Substitutions in a minibinder against a Comamonadaceae DNA-binding response regulator

The target is a DNA-binding response regulator from Comamonadaceae, with the sequence: MTRIYLIEDNPLIAATVTDGLQAFSECDVVGIATTADEAIHWLEANPEAWDAAVIDVFLAKGNGLTVANYLKQNKSRNQRTVVLMNYASSEVREGAQSAGVDAVFDKSLQLDAFYDFCKTLNLSAAR

The starting design is a 90-residue minibinder: SGEKVVKELVKKLVEAKKYYDENKDRLEGTEEYRRKVEEINFLLAAIIFTLKKYGVKITEEDFALILYFLEGLDEITEKFIKELKEIYKQ

Co-folded model of the target and the binder:
Amino acid sequence: MTRIYLIEDNPLIAATVTDGLQAFSECDVVGIATTADEAIHWLEANPEAWDAAVIDVFLAKGNGLTVANYLKQNKSRNQRTVVLMNYASSEVREGAQSAGVDAVFDKSLQLDAFYDFCKTLNLSAAR
Amino acid sequence: SGEKVVKELVKKLVEAKKYYDENKDRLEGTEEYRRKVEEINFLLAAIIFTLKKYGVKITEEDFALILYFLEGLDEITEKFIKELKEIYKQ
């Protein structure tokens, strides 16, 4: 089962996404960070504990693209990064592309596509 | 069950909007306001996704609560309310 590290500072959204990932994507959330600094600290300490990071770029404290850029330089080839956020501007989408993010989804308009994408990660993890 | 998931999400949606309404003067123009509106829009999207995925119907009570609390909030909310109305008519 694919292990998700979730970077999301809204606890209701984090809980709802966690439940949806388990129910609809067959993915387990192994940790949740509410700031970019917390996320980077956890990722440094746990380099093999996760298969995909799900990142909200717009955090109350910090910028999730900082996490994506950190992971571009530090993650393994088999680890994936996904942006899940509201209102991704063209600038944010360009920043995500530059950080090597595998996909970008709007959490309100593309929630079904997000769950479908995460379900496909299990095919890779089974190998 | 899908019905239980929808009921819980509607409860959370109403709680979020009540918080917004009770604190509107303090929140207006703040980042917290923006994030509360985004939370409401996410909850509506999750409700609609759950209704479609499980093939369940929203109850008349929950539908009325959503309309009462959320009609006219913003254009993304209106889009979701329109979609919810279509689901309810079926």

All structures and binding effects described here are computed predictions, not experimental measurements.

The first variant carries F42I in binder helix 2. The original phenylalanine lies against target I13, T16, V17, K107 and L111. The variant comes out far behind in the prediction, and the starting design remains the running best. The model cannot place the altered binder reliably, so its contacts are unknown. Isoleucine is hydrophobic too, but its smaller, branched side chain probably cannot fill the space that the ring occupies.

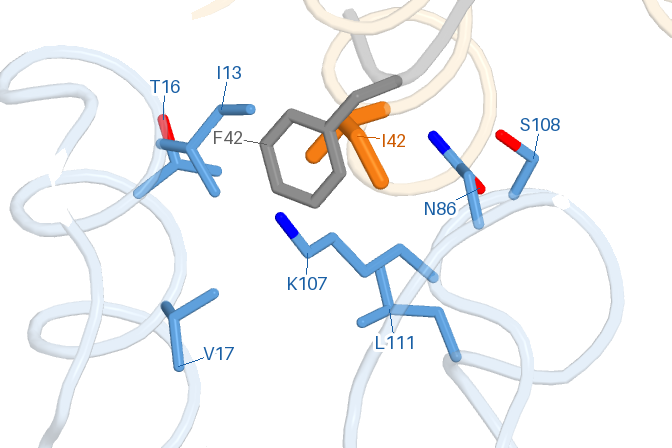
F42I near target I13, T16, V17, K107 and L111, with the old side chain gray, the new one orange and target residues blue. Dashes in these pictures mark polar contacts in a single prediction; a bond that most other predictions lack is treated as absent in the text.

E39F and N41F are made together in helix 2. Binder E39 hydrogen-bonds to target N10 and rests on target L12, while N41 only grazes target Y87 and S108. By the model, this variant is much less likely to bind, and it is set aside. No dependable binding geometry emerges. The lost hydrogen bond or crowding by the added rings could be responsible, and the two substitutions cannot be judged separately.

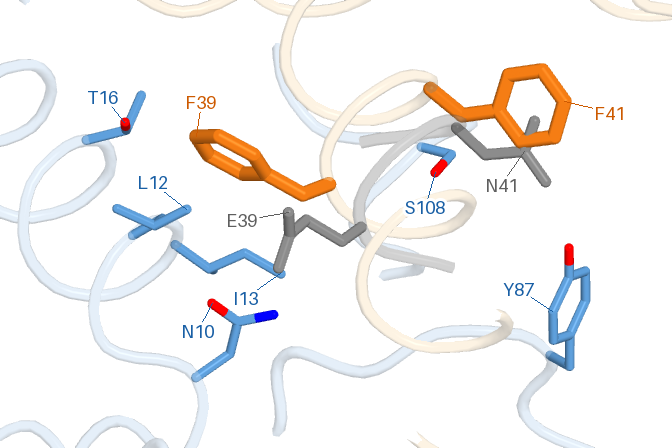
E39F and N41F with target N10, L12, Y87 and S108.

In helix 4, F80L replaces a phenylalanine that sits against the target loop residue S108. The result is a far better predicted binder, which becomes the running best. The leucine makes only light contact with target S108 and L109, so added packing does not explain the gain. A smaller side chain may let the binder settle more comfortably against this loop.

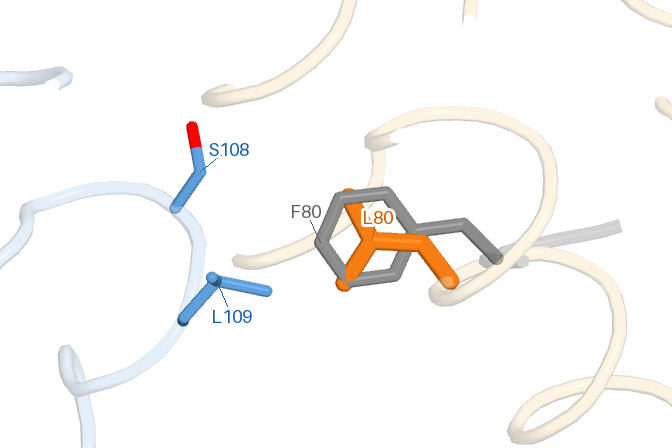
F80L beside target S108 and L109.

K12H and L13A alter neighboring positions in helix 1. Binder K12 contacts target L12, whereas binder L13 has no lasting contact with the target. The pair comes out ahead in the prediction and is carried forward with F80L. The histidine still meets target L12, the alanine stays off the interface, and the backbone of binder F42 gains a hydrogen bond to target S108. A small shift in the binder's seating is possible, but the contacts do not single out either substitution.

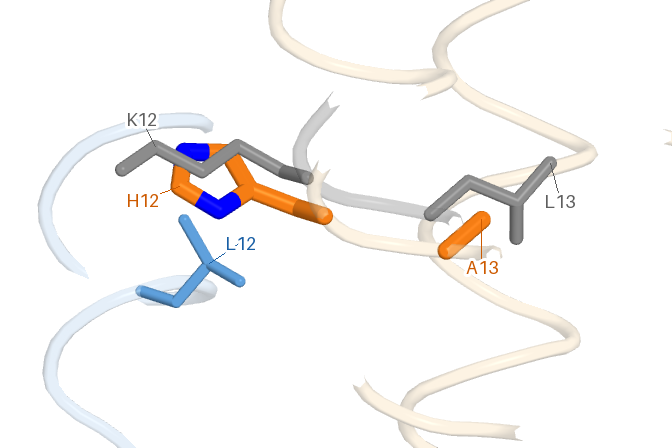
K12H and L13A in the binder, with target L12.

The next variant combines Y20L in helix 1 with F49V in helix 2. Y20 makes no consistent target contact, and F49 lies against target F24, D112 and Y115. The model rates this variant more likely to bind, and both substitutions join the running best. Binder L20 remains off the interface, while V49 keeps the phenylalanine's partners and adds target L111. Binder A45 also reaches L111, and binder K53 forms salt bridges with target D112 and D116. The compact valine plausibly lets helix 2 approach more closely, although a contribution from Y20L cannot be excluded.

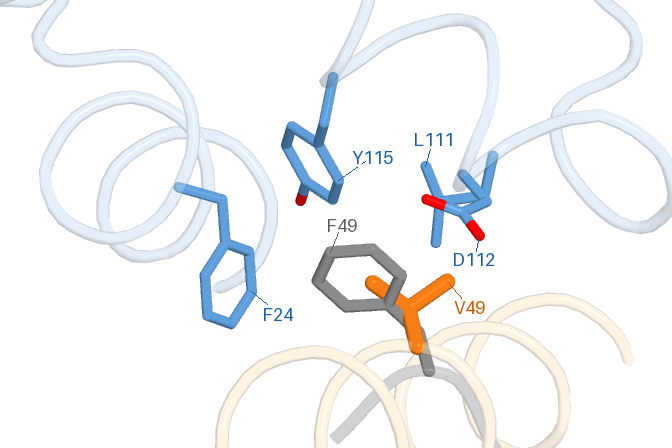
F49V among target F24, L111, D112 and Y115.

H12S puts a small polar side chain in place of the helix 1 histidine that rests on target L12. Predicted binding is about the same, and the running best keeps histidine. The serine scarcely reaches the target leucine, which suggests that this contact contributes little.

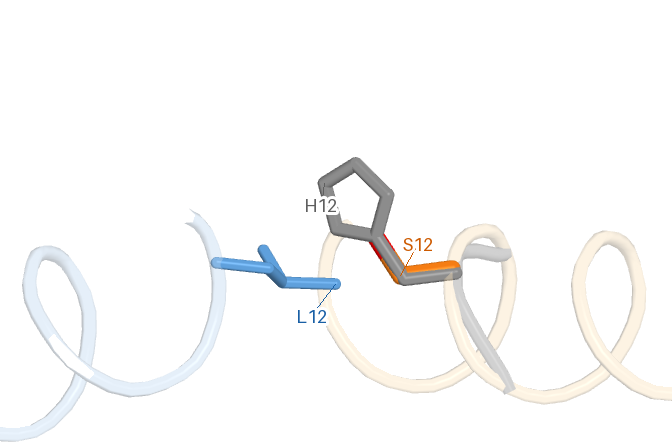
H12S next to target L12.

F42E and T50L both fall in helix 2. F42 sits among target I13, T16, V17, K107 and L111, with its backbone bonded to S108, and T50 just brushes target F24. This variant is a far poorer predicted binder and is dropped. The glutamate touches target I13, hydrogen-bonds to N86 and forms a salt bridge with K107, but loses T16, V17, L111 and the bond to S108. Binder L50 now packs against target F24, binder L43 reaches target I13, and binder K52 pairs with target D112. These new contacts probably cannot repay the cost of trading a ring for a charge in a largely nonpolar site, though T50L may share responsibility.

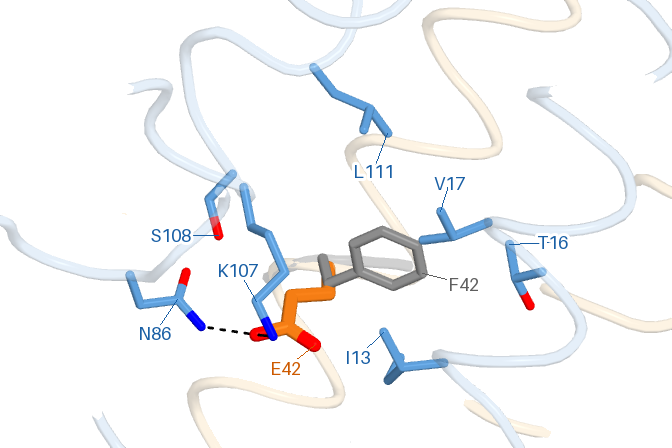
F42E with target I13, T16, V17, N86, K107 and L111.

H12Y in helix 1 is paired with K52A in helix 2. The histidine contacts target L12, and the lysine lies at the edge of contact with target D112. The prediction puts this variant level with the running best, which is retained. Tyrosine takes over the contact with target L12, and the alanine has no regular partner. Neither a larger ring at binder position 12 nor the charge at 52 appears to matter much.

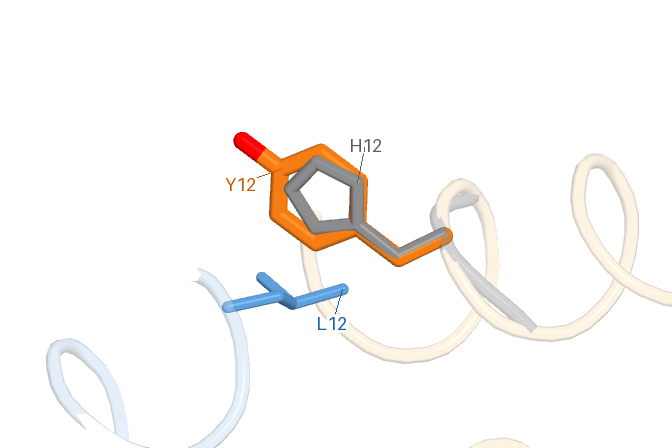
H12Y beside target L12.

A45D introduces a carboxylate into helix 2, where the alanine nestles against target S108 and L111. By the model, the variant is about as likely to bind as the running best, and it is not adopted. The aspartate contacts target S108 and L109 and hydrogen-bonds to the backbone of L109, Q110 and L111, while binder L80 loses its contact with S108. That loss and the cost of stripping water from a charged group may offset the new bonds.

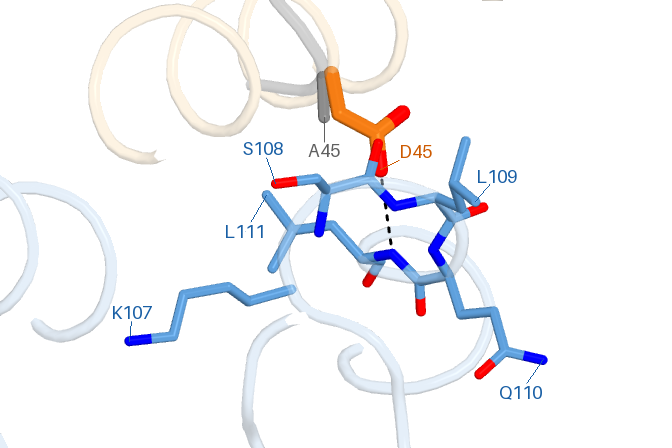
A45D alongside target S108, L109, Q110 and L111.

A13L restores the starting leucine in helix 1, and Y54M accompanies it in helix 2. Binder A13 has no stable target contact, and Y54 leans on target F24. Predicted binding hardly moves, so the running best stands. Methionine maintains the contact with F24, the leucine stays off the interface, and binder K79 picks up a contact with target L109. Position 54 does not seem to need an aromatic ring, and alanine at 13 appears dispensable in this setting.

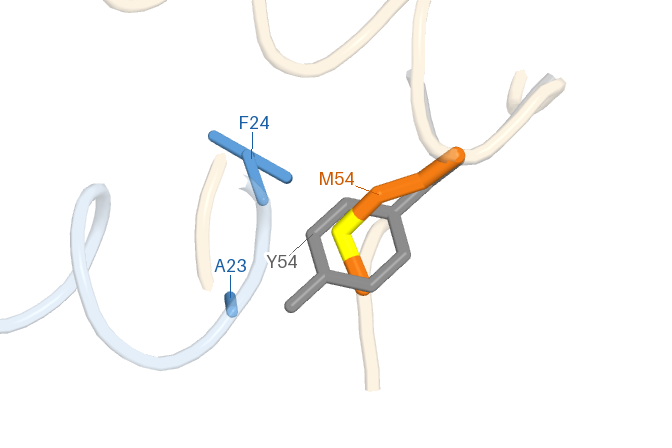
Y54M near target A23 and F24.

Another variant joins A45S in helix 2 to Y88F in helix 4. A45 touches target S108 and L111, while Y88 has no persistent partner on the target. The variant comes out roughly even in the prediction, and neither substitution is kept. Serine preserves the alanine's contacts and adds a hydrogen bond to the backbone of target S108, and binder F88 remains uninvolved. As with aspartate, binder L80 loses touch with S108, so a polar group at 45 may simply exchange one interaction for another.

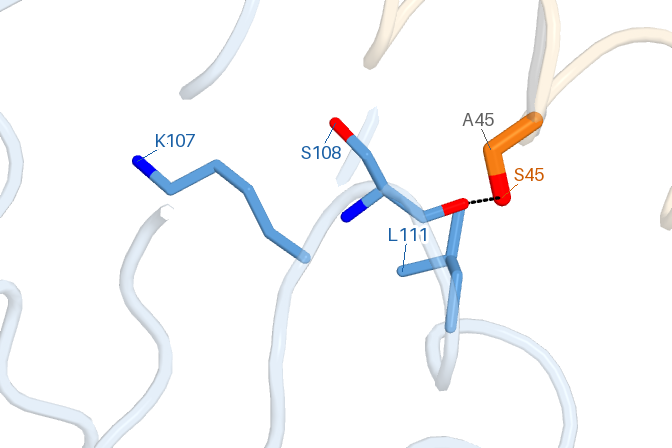
A45S with target K107, S108 and L111.

E38S and F42H lie a turn apart in helix 2. E38 rests against target N86, and F42 spans target I13, T16, V17, K107 and L111. The model finds this variant less likely to bind, and the running best is unchanged. The serine hydrogen-bonds to N86, and binder E39 gains contact with target L12. The histidine retains target I13, T16, L111 and the backbone bond to S108, and bonds to the backbone of K107, but no longer reaches V17. A smaller, more polar ring probably suits this site less well, in line with the other replacements of F42, although E38S may contribute.

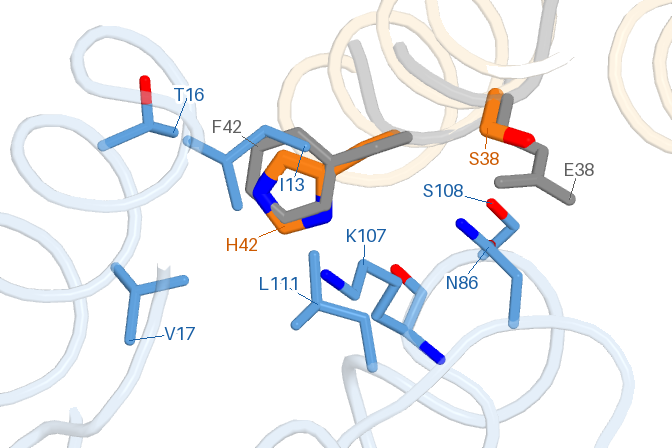
E38S and F42H with target I13, T16, V17, N86, K107 and L111.

A46V and V49L each enlarge a side chain in helix 2. A46 lightly touches target T16 and L111, and V49 contacts target F24, L111, D112 and Y115. Together they give a poorer predicted binder, and both are discarded. Binder V46 packs more fully against T16 and L111, binder L49 keeps the same partners as the valine, and binder E39 gains contact with target L12. Lost contacts therefore do not explain the result. Extra bulk may hold the helix away from the target, which would also fit the earlier variant containing F49V.

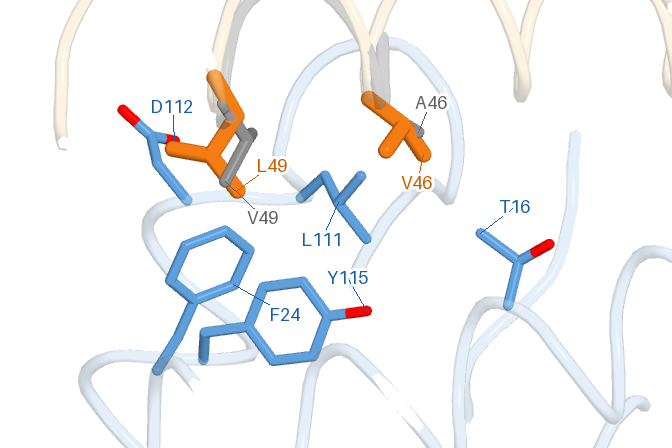
A46V and V49L against target T16, F24, L111, D112 and Y115.

V49R and T50K place positive charges side by side in helix 2. The valine sits against target F24, L111, D112 and Y115, and the threonine skims F24. In the prediction this variant falls far behind the running best, which is kept. Binder R49 forms a salt bridge with target D112 and still touches F24 and Y115, but loses L111. Binder K50 pairs with target D19, and binder K52 with D112. Meanwhile, binder K53 loses its salt bridges to target D112 and D116, and binder L80 leaves target S108. The long, charged side chains seem to disrupt close packing and existing ion pairs that are worth more than the new ones.

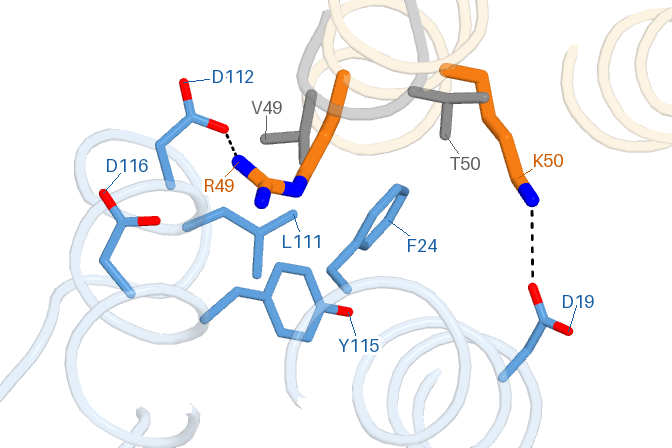
V49R and T50K with target D19, F24, L111, D112, Y115 and D116.

T50I in helix 2 is combined with I76G in helix 4. T50 has only marginal contact with target F24, while I76 rests on target L109 in the running best. This variant is less likely to bind, by the model, and is not carried forward. The new isoleucine packs against F24, but the glycine has no sustained target contact. Removing a hydrophobic side chain and introducing a residue that tends to weaken helices is a plausible cause, though the effect of T50I is not isolated.

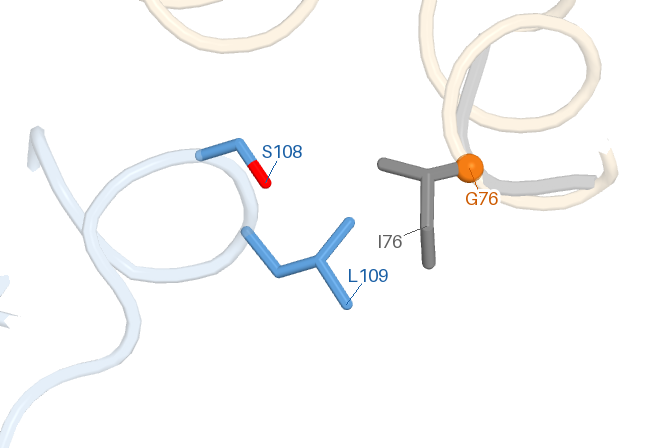
I76G near target S108 and L109.

Y54Q exchanges the helix 2 tyrosine that contacts target F24 for glutamine. The variant is neither a clearly better nor a clearly poorer predicted binder, and tyrosine stays. Glutamine also lies against F24, as methionine does, suggesting that side chains of quite different polarity can supply this contact.

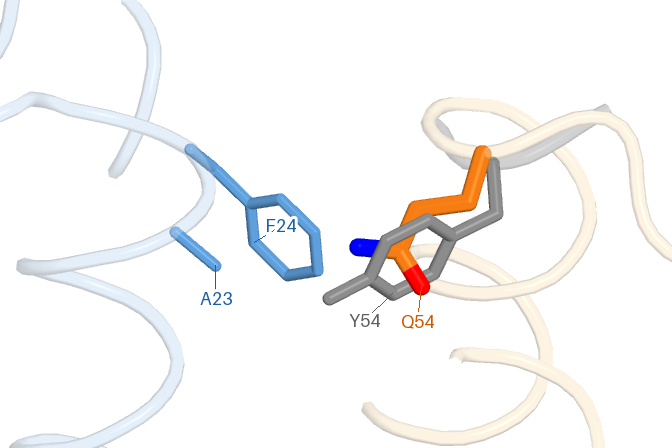
Y54Q beside target A23 and F24.

H12K returns the starting lysine to helix 1, together with Y88F in helix 4. The histidine touches target L12, and the tyrosine has no steady partner on the target. The prediction is essentially unchanged, as is the running best. Lysine contacts target L12, and binder F88 stays off the interface. Binder E39 also gains contact with L12, while binder F42 loses its backbone hydrogen bond to target S108. Neither that bond nor the histidine appears essential, which leaves the earlier gain from K12H with L13A unexplained.

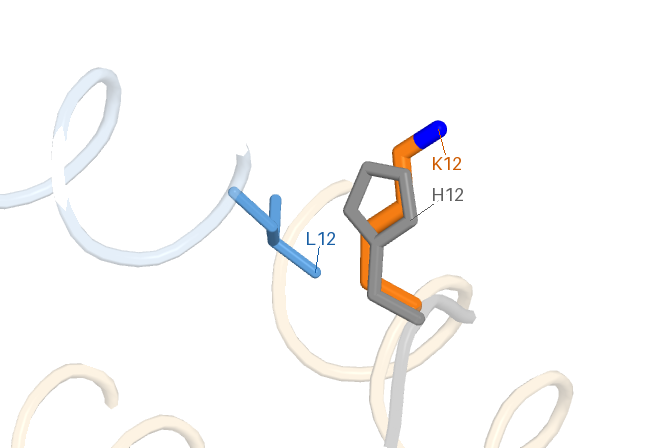
H12K next to target L12.

The best design overall carries K12H, L13A, Y20L, F49V and F80L. It comes out far ahead of the starting design in the prediction, and its interface is modelled with confidence. Its sequence is: SGEKVVKELVKHAVEAKKYLDENKDRLEGTEEYRRKVEEINFLLAAIIVTLKKYGVKITEEDFALILYFLEGLDEITEKLIKELKEIYKQ

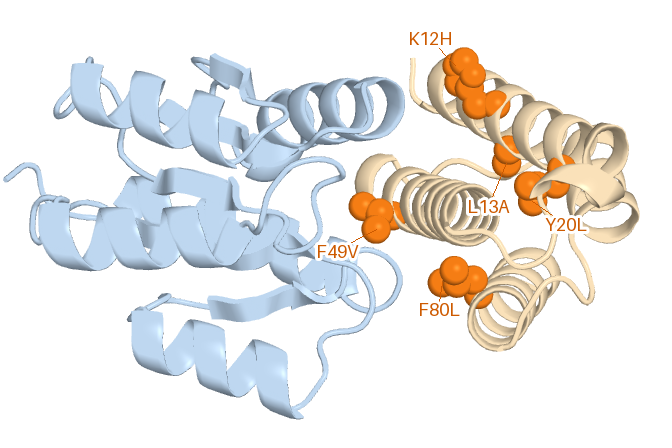
The whole final complex, with the target pale blue, the binder pale orange and side chains that differ from the start as orange spheres.

The predictions favor a binder whose helix 2 carries the interface, anchored by F42 among target I13, T16, V17, K107 and L111. Variants with isoleucine, glutamate or histidine there are all poorer predicted binders. Further along the helix, they favor compact side chains, with alanine at 46 and valine at 49, the latter facing target F24, L111, D112 and Y115. Alanine suffices at 45, where added hydrogen bonds bring no predicted gain. In helix 4, leucine is strongly preferred to phenylalanine at 80, beside target S108, and the hydrophobic I76 against target L109 appears worth keeping.

Polar contacts flank this core. Binder R35 pairs with target D9 and bonds to the backbone of target F58, binder E39 bonds to target N10, and binder K53 pairs with target D112 and D116, although no variant tests these residues individually. Binder positions 12 and 54 tolerate varied side chains. Mostly on the evidence of paired substitutions, the predictions argue against aromatic rings at 39 and 41, added bulk at 46 and 49, positive charges at 49 and 50, and glycine at 76. They favor preserving a close nonpolar fit over adding salt bridges or hydrogen bonds at its expense.